Interviewer: The target is a DNA-binding protein from Actinomycetes, possibly just one domain of it: MHQHSHDHCTMLTIVEAARILRVAVATTRYWRQIDYGPRSFKVGRHVRYWECEVRDWLQQLSSPPQRPVWAER

The starting nanobody, numbered sequentially along its chain, is: QVQLVESGGGLVQAGASLRLSCAASGSLDTVEIVELGWYRQAPGKQRELVAAIPDLGGAANYADSVKGRFTISRDRAKNMVYLQMNSLKPEDTAVYYCNFKYAYEDKLYESWGQGTQVTVSS

In silico complex, binder last:
């Protein structure tokens, strides 16, 4: 369960988010299309991320799943 | 470039099982694999998603029509992707295609295999 205040969190561009994720910007754009990856939002036309949410998503990715995956029984 | 070869198709009776395999080869070390999947196309119909899985640890996404019957899996060491198809129905008859989406520089590309025929008789 993750609850954050954004008072101490940096707002990132998609390029900055991709750098933290260590993936191509094209990968990050595709993830947005399929509603996968860290949460993003718009400020006007610009896609933004909260650094804390990007890092939390990475942390959850390294943990065991909390729900059964479709590939398992 | 990434080349994909499907195998495992055939003619089976309704209720049977099949396992499709997809072998990936080529410039795998120079690209960033993003998503792997299986699509199918029945005669006179558009190609549709069957199952897809993100390269980075996400849950698989399945078409509603196959949910609970089909399972996508992968073997990273062998560069293989599989589709286990159980409880096959005549409406599963189609050509099945393996698909890899990958990033190179700032662009997203995809590769398709040649397809493998699955025919399910009633």
């Amino acid at each position: 369960m993750h609850q954050h205040s954004h008072d101490h969190c940096t707002m990132l561009t998609i390029v900055e988010a991709a750098r933290i994720l260590r993936v191509a910007v094209a990968t990050t754009r595709y993830w947005r299309q399929i509603d996968y990856g860290p949460r993003s939002f718009k400020v006007g036309r610009h896609v933004r991320y909260w650094e804390c949410e990007v890092r939390d998503w990475l942390q959850q990715l390294s943990s065991p799943p909390q729900r059964p995956v479709w590939a398992e029984r | 470039q990434v080349q994909l070869v499907e195998s495992g198709g055939g003619l089976v009776q309704a209720g049977a099982s099949l396992r499709l395999s997809c072998a990936a080869s080529g410039s795998l070390d120079t690209v960033e694999i993003v998503e792997l999947g299986w699509y199918r196309q029945a005669p006179g119909k558009q190609r549709e998603l069957v199952a897809a899985i993100p390269d980075l640890g996400g849950a698989a996404n399945y078409a509603d029509s196959v949910k609970g019957r089909f399972t996508i899996s992968r073997d990273r060491a062998k560069n293989m992707v599989y589709l286990q198809m159980n409880s096959l129905k005549p409406e599963d008859t189609a050509v099945y295609y393996c698909n890899f989406k990958y990033a190179y520089e700032d662009k997203l590309y995809e590769s398709w295999g040649q397809g493998t025929q699955v025919t399910v008789s009633s």

Designer: All structures and outcomes here are computed predictions, and none has been measured.

Interviewer: Evaluate L56F in the nanobody: better binder, worse binder, or equivalent?

Designer: Predicted to be worse. L56, in CDR2, rests against target W31 and L61, and its backbone hydrogen-bonds to target Y36. Phenylalanine leaves no reliable binding pose, perhaps because its rigid ring fits poorly there.

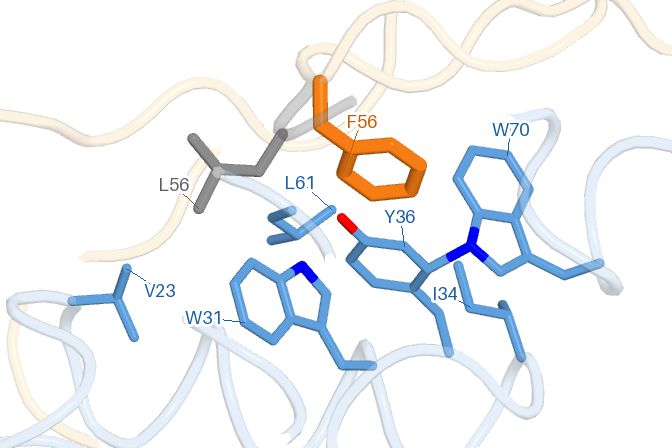
L56F near target W31, Y36 and L61, with the old side chain gray, the new one orange and target residues blue. Throughout, dashed lines are the polar contacts of just the one model drawn; the text goes by what most predictions agree on, which may be fewer bonds.

Interviewer: Estimate whether L108R improves, impairs, or maintains binding.

Designer: Likely impairs. L108, in CDR3, lies against target Y30, and with arginine the complex becomes uncertain. A long, charged side chain probably covers that aromatic ring less well.

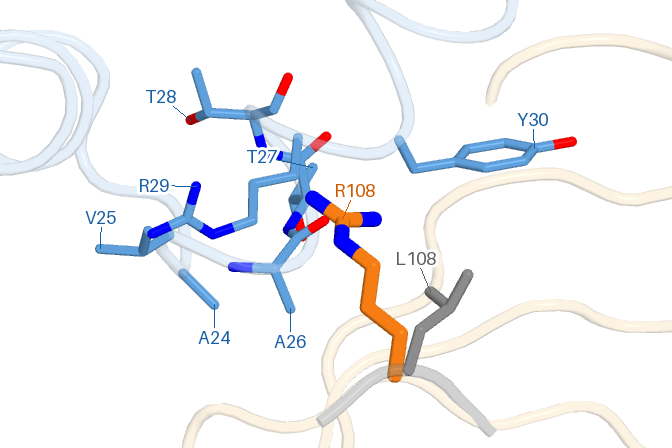
L108R overlaid on the earlier pose, near target A26, R29 and Y30.

Interviewer: Consider L56V+K101L. Does it raise, lower, or preserve binding?

Designer: Roughly preserves it, in the prediction. V56 keeps target W31 and the backbone bond to Y36 but loses L61. In CDR3, L101 meets target Y30 as lysine did. The pose shifts: binder D106 hydrogen-bonds to the backbone of target V25, and binder L108 reaches target A26. Gains and losses may cancel, and the starting design remains the running best.

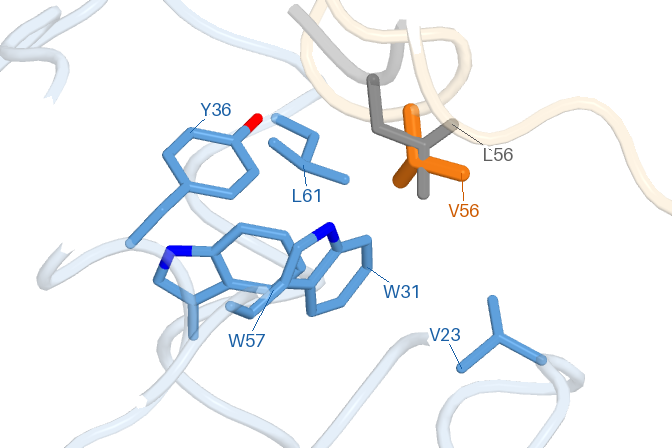
L56V near target W31, Y36 and L61.

Interviewer: Is E32D+G58E better, worse, or equivalent?

Designer: Worse, as modelled. E32, in CDR1, sits against target V23 and A24, hydrogen-bonding to the A24 backbone and to T27. G58, in CDR2, makes a backbone bond to target Y36. No dependable pose remains. Aspartate may fall short, or glutamate may strain the loop.

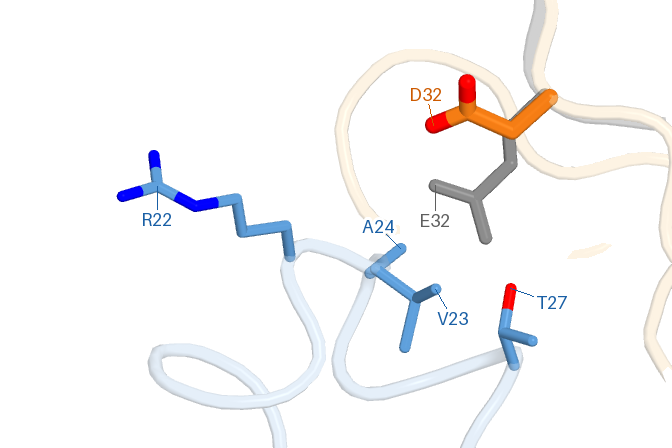
E32D overlaid on the earlier pose, near target V23, A24 and T27.

Interviewer: Does L56Q improve, impair, or maintain binding?

Designer: Likely impairs. Glutamine gives no convincing complex. Its polar amide probably suits target W31 and L61 less well than leucine's hydrocarbon does.

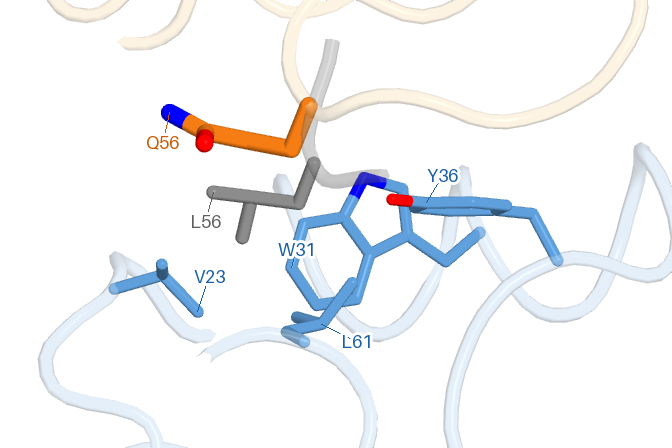
L56Q near target W31, Y36 and L61.

Interviewer: Consider L56M+G57H. What happens to binding?

Designer: The pair is predicted to lower it. Leucine's fit against target W31 and L61 is replaced, and G57, which only grazes target Y36 and L61, gains a ring. The pose becomes unreliable, and either mutation could be responsible.

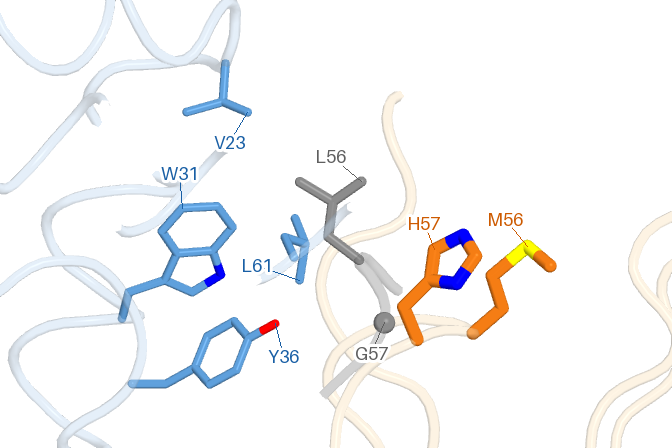
L56M+G57H overlaid on the earlier pose, near target W31, Y36 and L61.

Interviewer: Evaluate E32A against the running best.

Designer: A worse binder, by prediction. Alanine cannot make glutamate's side-chain hydrogen bonds, and no trustworthy pose emerges. That suggests the bonds to target A24 and T27 help position the nanobody.

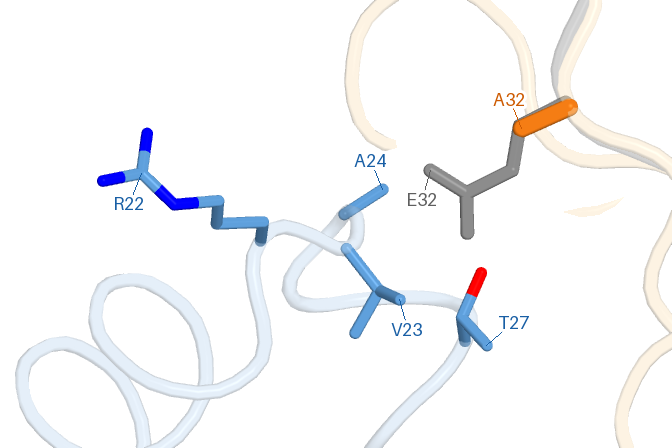
E32A overlaid on the earlier pose, near target V23, A24 and T27.

Interviewer: Estimate the effect of L56R.

Designer: It likely impairs binding. Arginine brings length and charge where leucine met the nonpolar surfaces of target W31 and L61, which may be why the placement becomes uncertain.

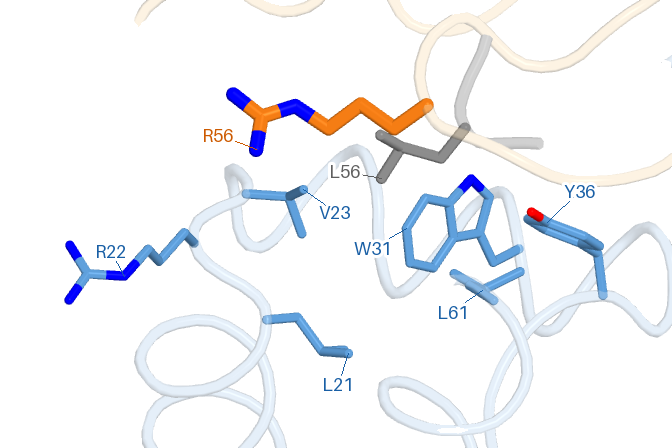
L56R near target W31, Y36 and L61.

Interviewer: Does E32R raise, lower, or preserve binding?

Designer: Lowers it, in the prediction, with no settled pose. Glutamate accepts hydrogen bonds, as a backbone NH like that of target A24 requires. Arginine's side chain donates them, so it presumably cannot substitute.

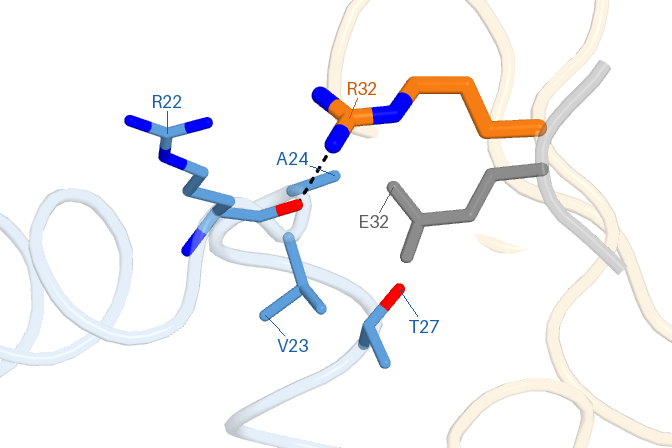
E32R near target R22, A24 and T27.

Interviewer: Evaluate G57A+K101R: better, worse, or equivalent?

Designer: Predicted to be worse. G57 only brushed the target, while K101 lay against target Y30. Both mutations are modest, yet no reliable complex forms. The loop may need glycine's flexibility, but the contacts do not single out either change.

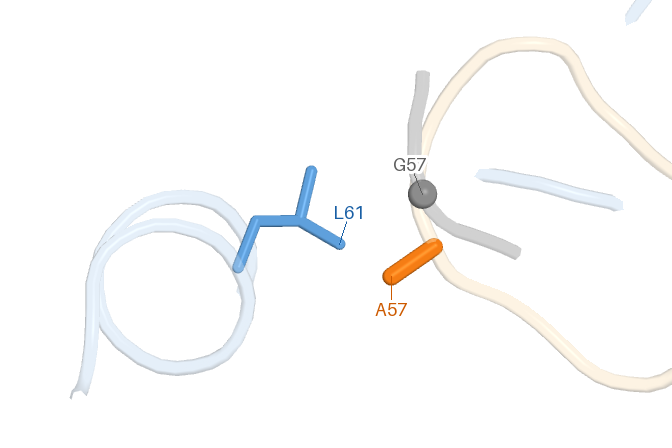
G57A near target L61.

Interviewer: Estimate how L108Y affects binding.

Designer: Likely impairs it. Tyrosine might in principle stack on target Y30, where leucine sat, but the pose is doubtful. Leucine's shape may matter as well as its hydrophobicity.

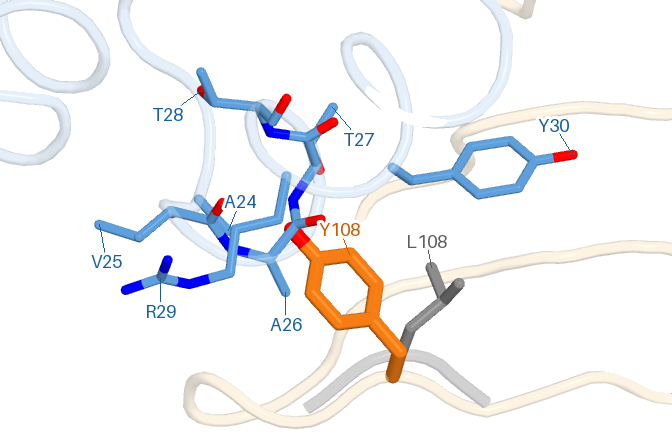
L108Y overlaid on the earlier pose, near target A26, T27 and Y30.

Interviewer: Consider E32T. Which way does binding go?

Designer: Down, as computed, without a credible pose. Threonine can hydrogen-bond, but it is neutral and probably too short to reach target A24 and T27 as glutamate does.

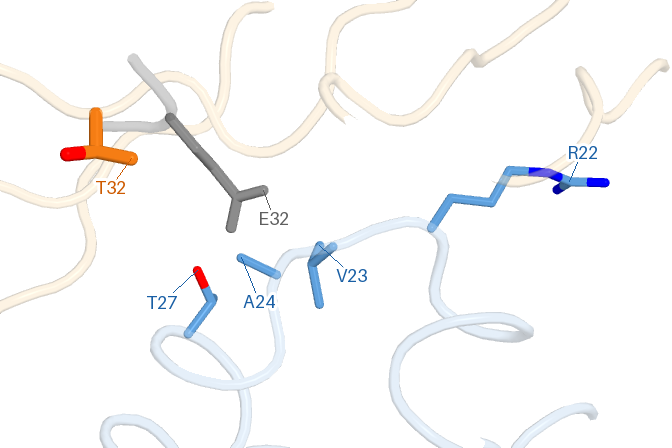
E32T near target V23, A24 and T27.

Interviewer: Is E32Y a better, worse, or equivalent binder?

Designer: A worse one, by prediction. Tyrosine has reach, yet gives no dependable complex. A bulky ring with one hydroxyl seems unable to replace the carboxylate beside target A24 and T27.

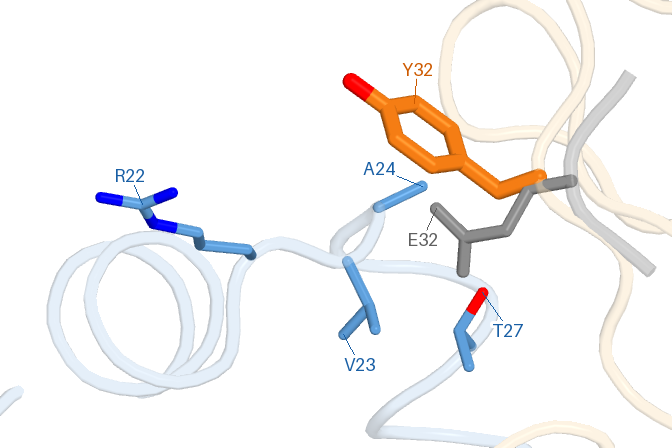
E32Y near target V23, A24 and T27.

Interviewer: Estimate what A103E+L108V does to binding.

Designer: Likely impairs it. A103, in CDR3, skims target A24, A26 and T27, so glutamate may be crowded there. Valine may also fall short of target Y30, which leucine reached. The pose is uncertain, and the two effects cannot be separated.

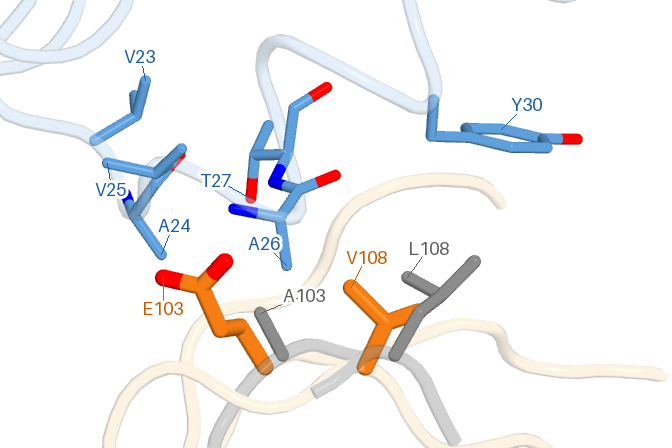
A103E+L108V overlaid on the earlier pose, near target A24, A26, T27 and Y30.

Interviewer: Consider E110N. Does it raise, lower, or preserve binding?

Designer: It is predicted to raise it greatly, and becomes the running best. Neither residue at this CDR3 position touches the target consistently. The pose shifts, and binder D106 gains a hydrogen bond to the backbone of target V25. Removing the charge may let the loop settle differently. However, that bond also appeared with L56V+K101L without a net gain, so the contacts do not fully explain this.

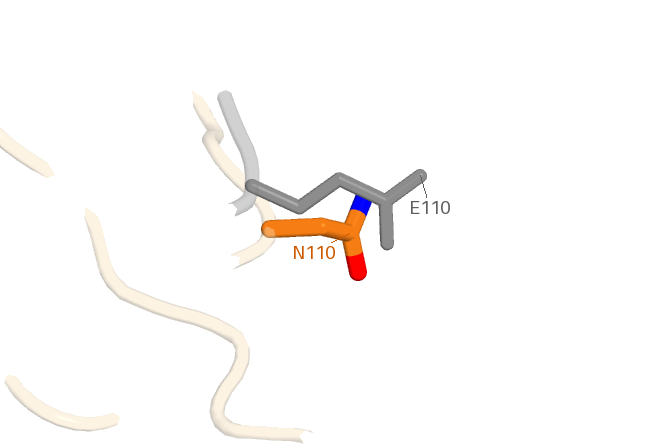
E110N, with no target residue close enough to draw.

Interviewer: Evaluate P54I, added to that design.

Designer: A better binder in the prediction, and the new running best. In CDR2, proline touched only target Y36, whereas isoleucine also reaches target I34, plausibly extending the hydrophobic contact. Relative to the E110N design, the backbone bond to Y36 passes from binder G57 to L56. Binder E32 gains contact with target A24, and binder D106 forms a salt bridge with target R29.

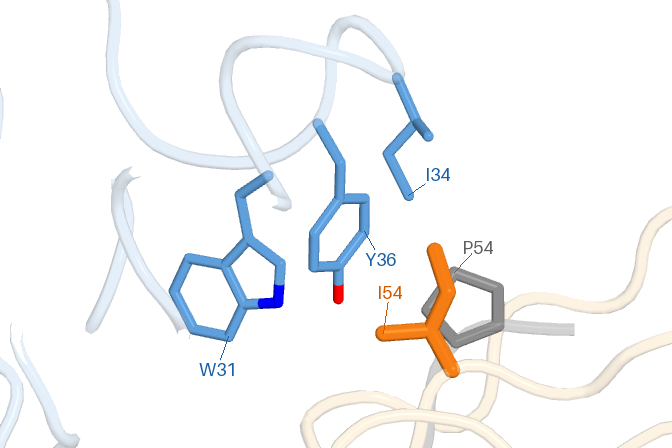
P54I near target W31, I34 and Y36.

Interviewer: Estimate whether L108Q improves, impairs, or maintains binding.

Designer: Likely impairs it severely. Glutamine still lies against target Y30, but binder E32 loses its packing on target A24, and the salt bridge from binder D106 to target R29 disappears. Merely touching Y30 seems insufficient; leucine's nonpolar surface may steady the surrounding interface.

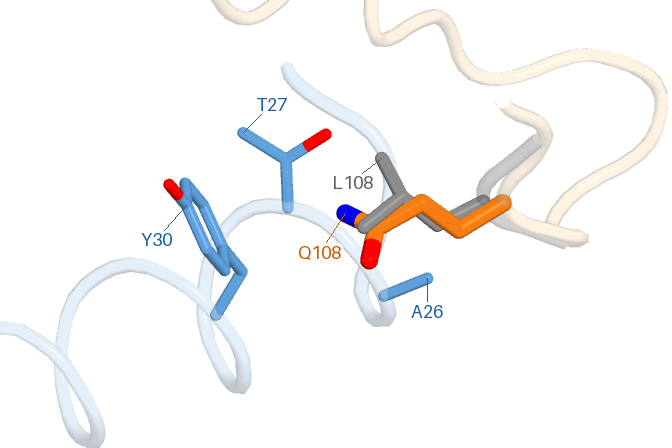
L108Q near target A26, T27 and Y30, with the old binder overlaid on the new pose.

Interviewer: Consider L108S. What is the effect on binding?

Designer: It is predicted to lower it sharply. Serine loses leucine's contact with target Y30 and only grazes target A26. It is probably too small and polar to cover the ring.

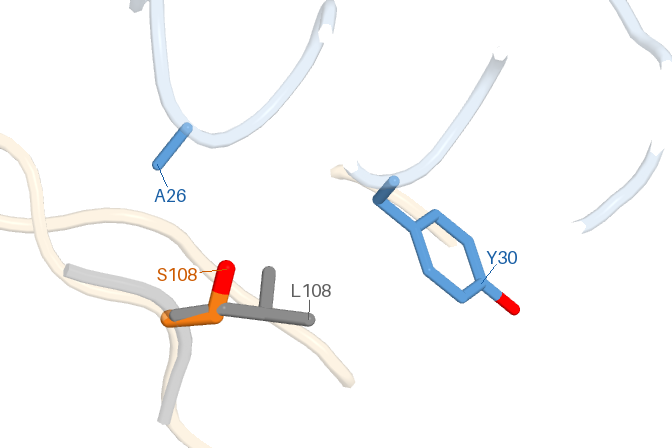
L108S near target A26 and Y30.

Interviewer: Evaluate A60T+Y109R: better, worse, or equivalent?

Designer: Predicted to be better, so both are carried forward. Neither position 60 in CDR2 nor 109 in CDR3 makes a lasting target contact, before or after. The contacts do not explain the gain, and neither mutation can be credited alone.

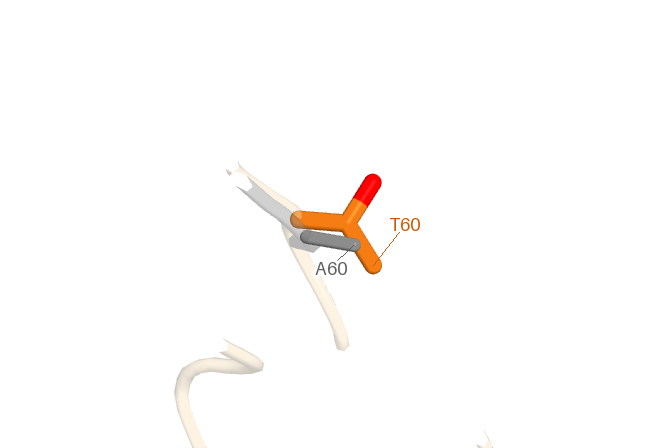
A60T, with no target residue close enough to draw.

Interviewer: Which design is best overall?

Designer: The one carrying P54I+A60T+Y109R+E110N. It has a confidently modelled interface and is predicted to bind far better than the start. Its sequence is: QVQLVESGGGLVQAGASLRLSCAASGSLDTVEIVELGWYRQAPGKQRELVAAIIDLGGATNYADSVKGRFTISRDRAKNMVYLQMNSLKPEDTAVYYCNFKYAYEDKLRNSWGQGTQVTVSS

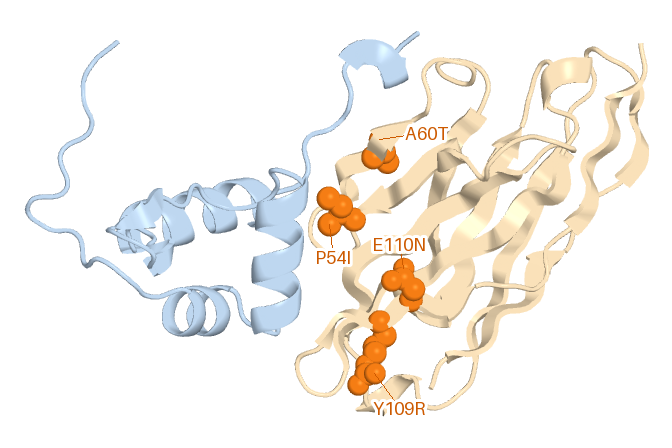
The final complex, with the target pale blue, the binder pale orange and the side chains that differ from the start as orange spheres.

Interviewer: What does this target want from a binder?

Designer: The predictions favor glutamate at binder position 32, hydrogen-bonding to target T27 and the A24 backbone. Target Y30 is surrounded by binder V34, E35, K101 and L108, with E35 supplying a hydrogen bond and leucine preferred over every alternative tried at 108. Binder D106 bonds to the backbone of target V25 and A26.

In CDR2, they favor branched aliphatic side chains: isoleucine at 54 against target I34 and Y36, and leucine at 56 against target W31 and L61. Valine at 56 is tolerated, at least alongside K101L. Away from direct contact, they favor N110 and the pair T60 and R109.

They argue against replacing E32, and against aromatic, polar or charged side chains at 56 and 108. The glycines at 57 and 58 seem safest left alone, though they were only changed together with other positions.